Client: The target is leucine-responsive regulatory protein.

Target sequence: MDRLDERILRELTRNGRISNVELSECVGLSPSATLRRVQELERNGTIKGYRAVLDKQKLNVGFIAYVSIGLSDHSTRSQHLFEAQILLADEVTECHNITGSKEYLLRIETQDLAAYKRFHSDVLGELPQVNSITTMVVMESPKDER

Starting binder: GFARIEDEGGRLVLIFTSNKSFSDKELKAFIELAKELRKSSSSDVIIVFKLSFEYKGKKSEFIIAFRRR

Backbone model:
Amino acid sequence: MDRLDERILRELTRNGRISNVELSECVGLSPSATLRRVQELERNGTIKGYRAVLDKQKLNVGFIAYVSIGLSDHSTRSQHLFEAQILLADEVTECHNITGSKEYLLRIETQDLAAYKRFHSDVLGELPQVNSITTMVVMESPKDER
Amino acid sequence: GFARIEDEGGRLVLIFTSNKSFSDKELKAFIELAKELRKSSSSDVIIVFKLSFEYKGKKSEFIIAFRRR
Repeated sequence: MDRLDERILRELTRNGRISNVELSECVGLSPSATLRRVQELERNGTIKGYRAVLDKQKLNVGFIAYVSIGLSDHSTRSQHLFEAQILLADEVTECHNITGSKEYLLRIETQDLAAYKRFHSDVLGELPQVNSITTMVVMESPKDER
Repeated sequence: GFARIEDEGGRLVLIFTSNKSFSDKELKAFIELAKELRKSSSSDVIIVFKLSFEYKGKKSEFIIAFRRR
């Protein structure tokens, strides 16, 4: 990956809807050379996909928390079962297997506290391998580049 | 439930323990208190609410932190 590819990636990160012609002007390449580079970045998996970046407050996301999860059973099977259930939950926007005293860190976004409490009871509370749940309420996000 | 205070590395940790989960009203009250204290604080003390309870045999806690400046 060279400097032109890095510039292409930077411009696409700022505007994933940039036209190929406009992108080529930004990076100093012909449109055809630019297209070939973008297509190779997509083919080789450097670009995994595109998604809209959303204003969560305008979408009624009023409660955000990071949640540490402790498992009672640390086996690979237990971890896979936990992860599979978490992948089904739309409220969970991030799930990380972490180092430290707990096994997972989740980011959870819900409409409000009541919705989080339902998620806590109906999803986290029903997972047999979960033995501890620590909810860290997000009070403010002064920097958030998601 | 009952309450106690611990010092954790220059933070005052207010621990509220219950044998049942906290109500929506109680949690909202703690969150709003934290927001107001962040706005009005003139102190460097960091205050942390730890709301500890057990739910379906699991240890659960909510951590609501605010800084008095």

Consultant: All structures and binding changes here are computed by a model, not measured.

Client: The first trial puts asparagine in place of the binder's Phe62, a fourth-strand residue resting against target Tyr116 and Thr135. How would you categorise it?

Consultant: Strongly affinity-reducing, by prediction. No reliable bound structure emerges, probably because a small polar amide cannot replace the ring's nonpolar surface.

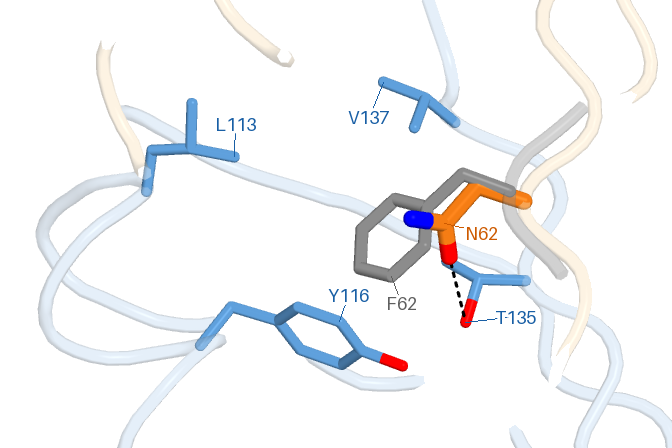
Asparagine (orange) in place of Phe62 (gray), near target Tyr116 and Thr135 (blue). Here and below, any dashes link polar atoms that lie close in one sampled model; the text goes by what most predictions agree on, which may be fewer bonds.

Client: Next come glutamine in place of Asp24, arginine of Lys28, glutamate of Lys58 and asparagine of Glu61. Respectively, these pair with target Lys117, graze Leu113, hydrogen-bond to the Leu127 and Val130 backbone, and hydrogen-bond to Thr134. Can this out-bind the best design so far?

Consultant: No, it is predicted to fall far short, with its placement uncertain. Glutamate cannot donate lysine's hydrogen bonds, though any of the four edits could contribute.

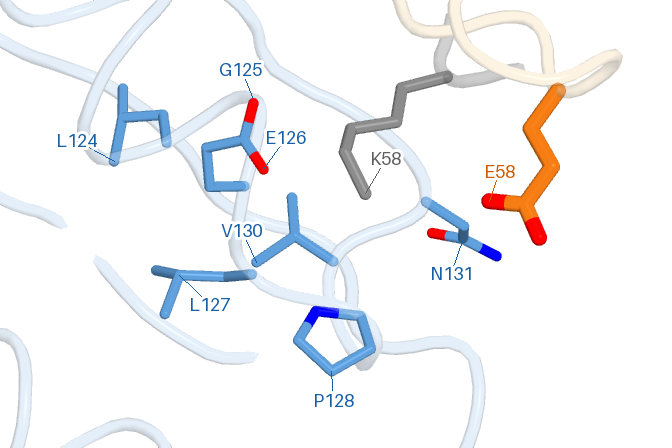
Glutamate in place of Lys58, overlaid on the earlier pose near target Leu127 and Val130.

Client: How do you rate asparagine alone in place of that backbone-bonding Lys58?

Consultant: Negative for affinity, most likely. The docking is unresolved, but asparagine is presumably too short to reach the same target carbonyls.

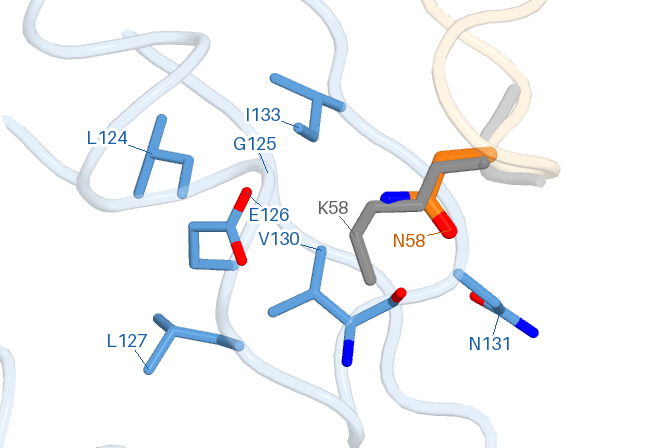
Asparagine in place of Lys58, near target Leu127 and Val130.

Client: Categorise tyrosine in place of Phe53, which touches target His120, with glutamate in place of loop residue Lys56, which pairs with target Glu126.

Consultant: Affinity-reducing in the model, with no dependable geometry. Turning a salt bridge into two neighbouring negative charges is a plausible cause, though not isolated.

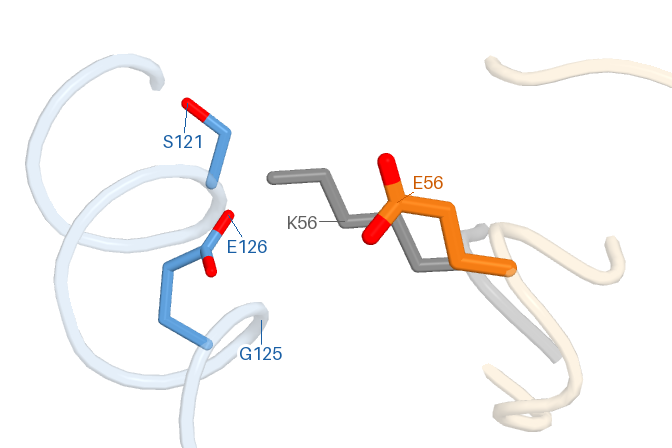
Glutamate in place of Lys56, near target Glu126.

Client: Take phenylalanine in place of Lys35, isoleucine of Lys58, leucine of Glu61 and valine of Ile63. Lys35 touches target Met139; the others line target Val130 to Met136. Can this bind better?

Consultant: No, predicted binding is much weaker and the arrangement unclear. Losing the side-chain hydrogen bonds at binder positions 58 and 61 may contribute.

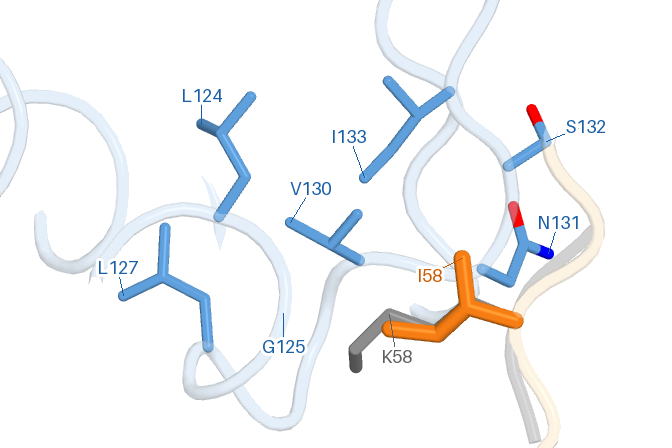
Isoleucine in place of Lys58, near target Leu127 and Val130.

Client: Rate leucine in place of Phe22, tyrosine of Phe53, alanine of Tyr55 and leucine of Lys59. Phe22 hydrogen-bonds through its backbone to target Lys117, the other two rings touch His120, and Lys59 pairs with the target's strand.

Consultant: Negative, the prediction says. Without a trustworthy complex, I cannot single out a cause.

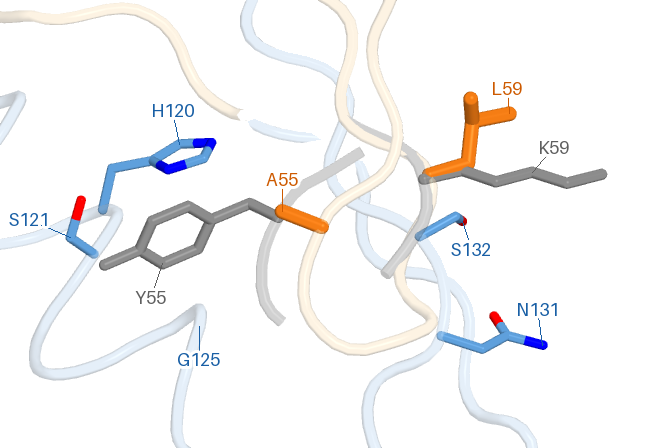
Leucine in place of Lys59 and alanine of Tyr55, near target Asn131 and His120.

Client: Categorise two edits in the binder's helix: glutamine in place of Asp24, which pairs with target Lys117, and arginine in place of Lys35, which touches target Met139.

Consultant: Affinity-enhancing, as modelled, and both carry forward. Gln24 gives up the salt bridge to lie against target Leu113 and Ala114, while Arg35 only brushes Met139. That helix surface may prefer packing to charge pairing.

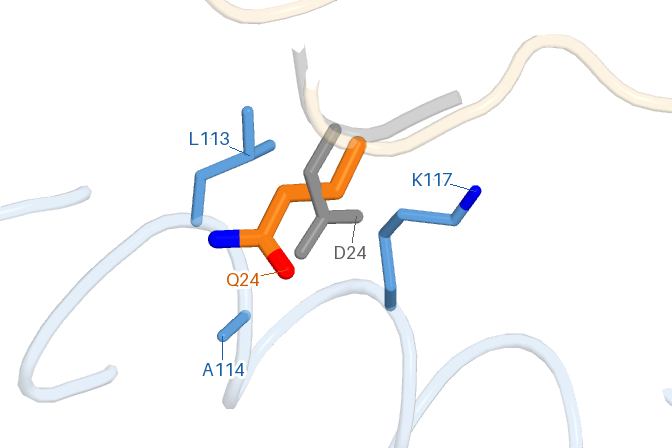
Glutamine in place of Asp24, near target Leu113, Ala114 and Lys117.

Client: Now glutamate in place of that Arg35, tryptophan of Lys59 and leucine of Glu61, the latter two pairing with the target's strand from Asn131 to Thr135. Can this out-bind the best design so far?

Consultant: No, it is expected to fall far short, and the model cannot place it securely. Leucine cannot make Glu61's side-chain bond to target Thr134, one possible cause.

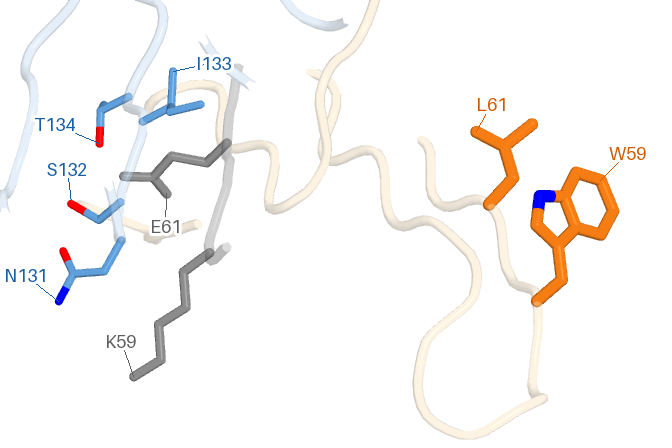
Leucine in place of Glu61 and tryptophan of Lys59, overlaid on the earlier pose near target Ser132 and Thr134.

Client: Rate threonine in place of Ile15, glutamate of Ser21, leucine of Gln24 and arginine of Lys56. The first two lack steady contacts; Gln24 touches target Leu113 and Ala114, and Lys56 pairs with Glu126.

Consultant: Positive for predicted affinity, so all four stay. Glu21 forms a salt bridge with target Lys117, Leu24 adds packing against that lysine, Arg56 keeps the Glu126 pairing, and Thr15 remains uninvolved. Combining nonpolar packing with a restored charge pair may explain it.

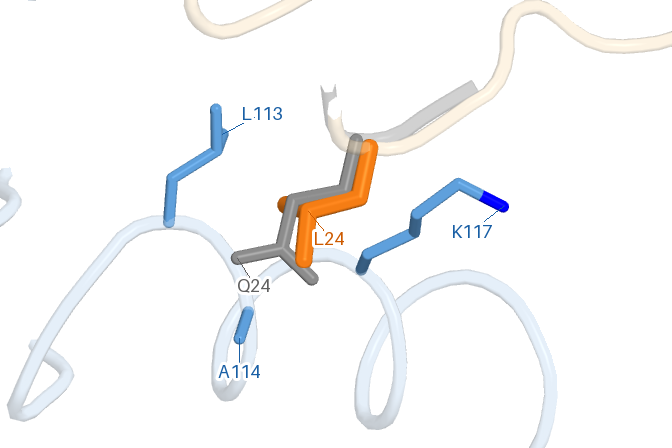
Leucine in place of Gln24, near target Leu113, Ala114 and Lys117.

Client: Categorise lysine in place of Arg38, phenylalanine of Glu61 and aspartate of Ile63. Arg38 pairs with target Glu140, the other two touch Thr134, and Ile63 also meets Met136.

Consultant: Sharply affinity-reducing, by prediction, with no credible docking. Aspartate would put a charge against the target's methionine, though the edits cannot be separated.

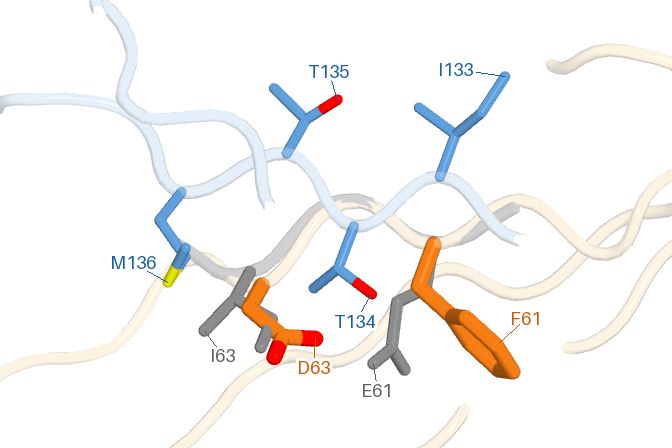
Aspartate in place of Ile63 and phenylalanine of Glu61, near target Thr134 and Met136.

Client: Can threonine in place of Arg11, a second-strand residue without lasting target contact, improve binding?

Consultant: Yes, in the model it can, and it is kept. Thr11 makes no steady contact either, but binder Glu21 now packs against target Lys117 and hydrogen-bonds to Ser121. Any effect is presumably indirect.

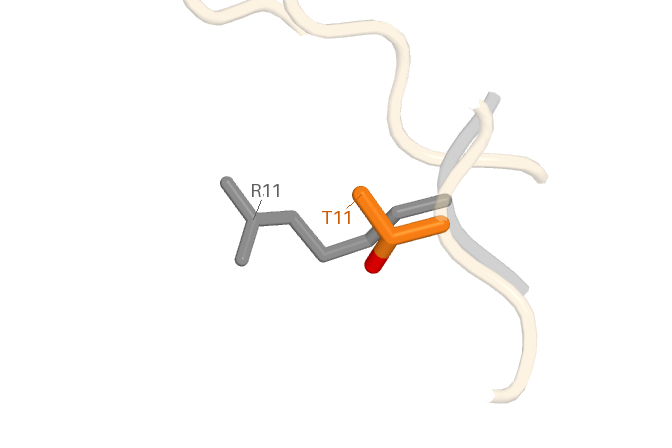
Threonine in place of Arg11, with no target residue close enough to draw.

Client: Rate tryptophan in place of Phe53, serine of Tyr55 and asparagine of Ser60. All three contact target His120, Ser60 by a hydrogen bond, and Tyr55 also reaches Ser121 and Gly125.

Consultant: Positive for affinity, most likely, and all carry forward. Trp53 only skims His120, Ser55 loses contact, and Asn60 both bonds to and packs against it. Binder Glu21 loses its Lys117 packing, but Phe62 gains target Phe63, Leu113 and Val137, perhaps because the binder seats differently.

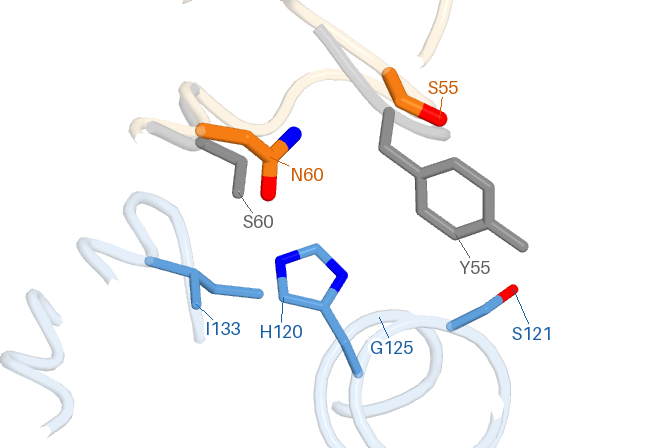
Asparagine in place of Ser60 and serine of Tyr55, near target His120 and Ser121.

Client: Categorise tyrosine in place of Lys58, still bonded to the target's loop backbone.

Consultant: Strongly affinity-reducing, as computed. The ring lies against target Gly125, Asn131 and Ile133, but the bonds to Leu127 and Val130 vanish. Packing apparently cannot substitute for them.

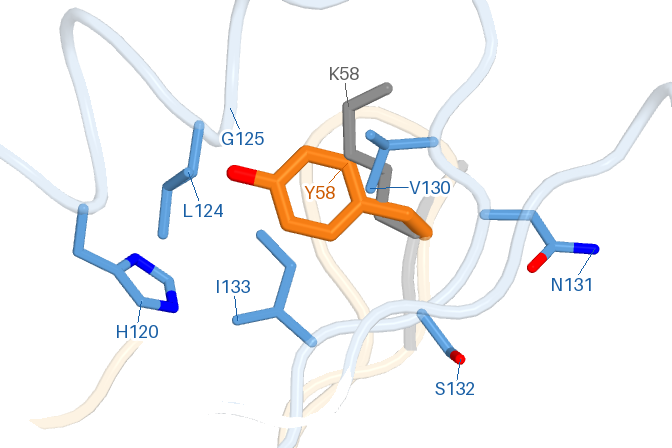
Tyrosine in place of Lys58, near target Gly125, Asn131 and Ile133.

Client: Try leucine in place of Arg38, the partner of target Glu140, with histidine in place of Phe62, in its largely nonpolar pocket. Can this out-bind the best design so far?

Consultant: No, the prediction puts it far behind. Leu38 loses contact, while His62 touches target His120 and bonds to Thr135 but leaves Phe63, Leu113, Tyr116 and Val137. Either loss could be responsible.

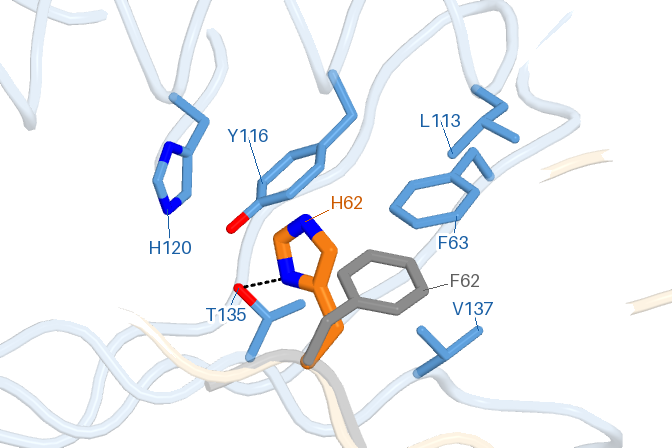
Histidine in place of Phe62, near target Tyr116, His120 and Thr135.

Client: Rate glutamate in place of Lys59, arginine of Asn60, alanine of Glu61 and tryptophan of Phe62. This stretch pairs with the target's strand, bonds to His120 and Thr134, and fills that pocket.

Consultant: Negative, on the model's estimate. Strand pairing survives and Glu59 gains a salt bridge with target Lys102. However, Arg60 loses the His120 bond, Ala61 the Thr134 bond, and Trp62 the contact with target Phe63, which together probably outweigh it.

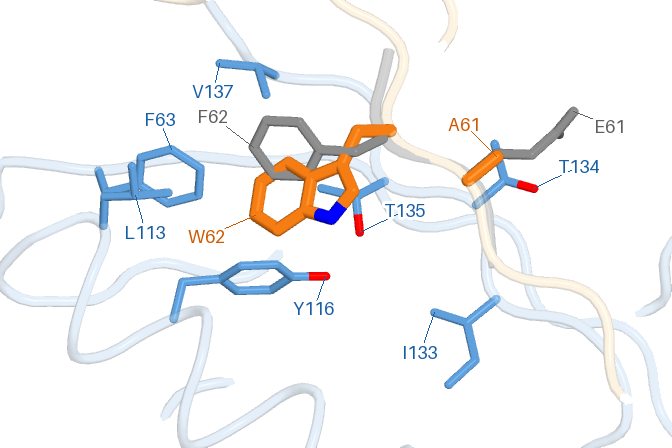
Tryptophan in place of Phe62 and alanine of Glu61, near target Phe63 and Thr134.

Client: Categorise glutamate alone in place of Lys59, whose backbone bonds to target Asn131 and Ile133.

Consultant: Affinity-neutral, by prediction, so lysine stays. Those bonds persist, although binder Asn60 loses its His120 packing. Charge probably matters little where the backbone makes the contact.

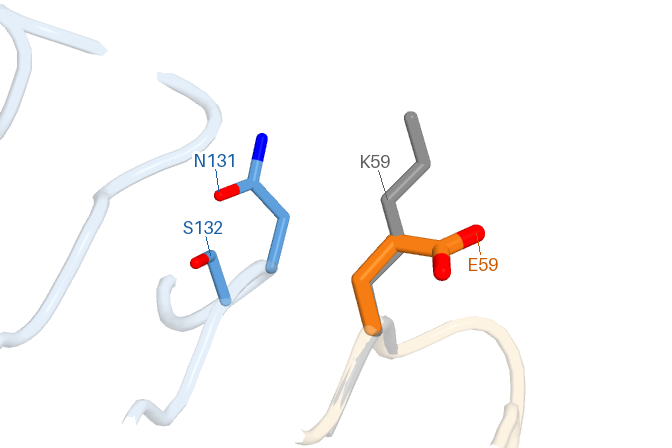
Glutamate in place of Lys59, near target Asn131 and Ser132.

Client: Consider isoleucine in place of Leu27, lysine of Arg56, serine of Gly57 and valine of Ala65. Respectively, these pack against target Leu113 and Lys117, pair with Glu126, graze Asn131 and graze Met139. Can this bind better?

Consultant: No, it is predicted to fall well short. The contacts are essentially unchanged and do not explain why.

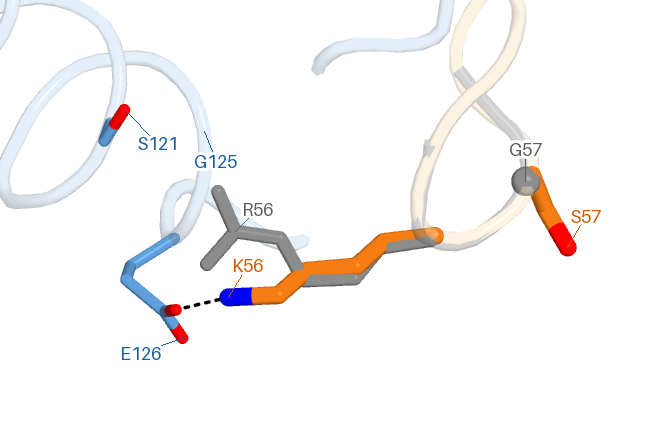
Lysine in place of Arg56 and serine of Gly57, near target Gly125 and Glu126.

Client: Rate leucine alone in place of Arg38, the partner of target Glu140.

Consultant: Strongly negative for predicted affinity. Leucine makes no steady contact, so the lost salt bridge and packing are the likely cause.

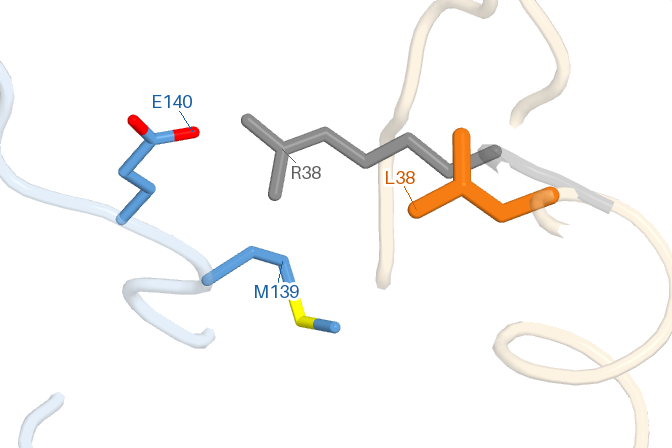
Leucine in place of Arg38, near target Met139 and Glu140.

Client: Which design is best overall?

Consultant: The one from the twelfth trial, with a confidently modelled interface and far better predicted binding than the start. It carries Thr11, Thr15, Glu21, Leu24, Arg35, Trp53, Ser55, Arg56 and Asn60.

Final binder: GFARIEDEGGTLVLTFTSNKEFSLKELKAFIELARELRKSSSSDVIIVFKLSWESRGKKNEFIIAFRRR

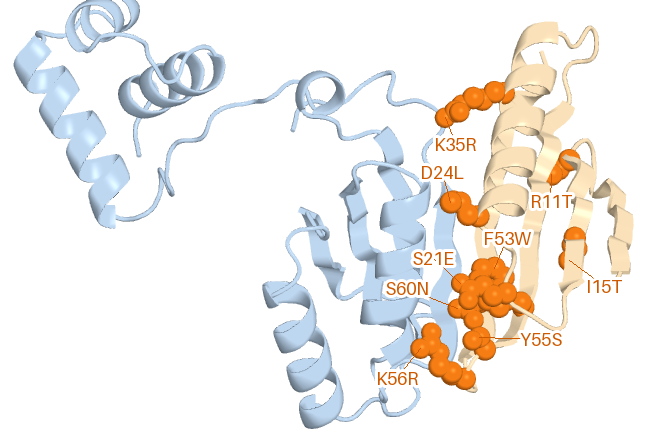
The final complex, with the target pale blue, the binder pale orange and changed side chains as orange spheres.

Client: What does this target want from a binder?

Consultant: The predictions favor a strand pairing through binder positions 59, 61 and 63 with target Asn131 to Val137. Single edits support three anchors: Lys58 for the target's loop backbone, Phe62 for its nonpolar pocket, and Arg38 for Glu140. Avoid shortening or uncharging Lys58, putting a small polar residue at 62, or making 38 nonpolar.

With less certainty, since these changed only in groups, they favor nonpolar residues at binder positions 24 and 27 against target Leu113 and at 63 against Met136, an acid at 21 for Lys117, a positive charge at 56 for Glu126, and hydrogen-bonding side chains at 60 and 61 for His120 and Thr134.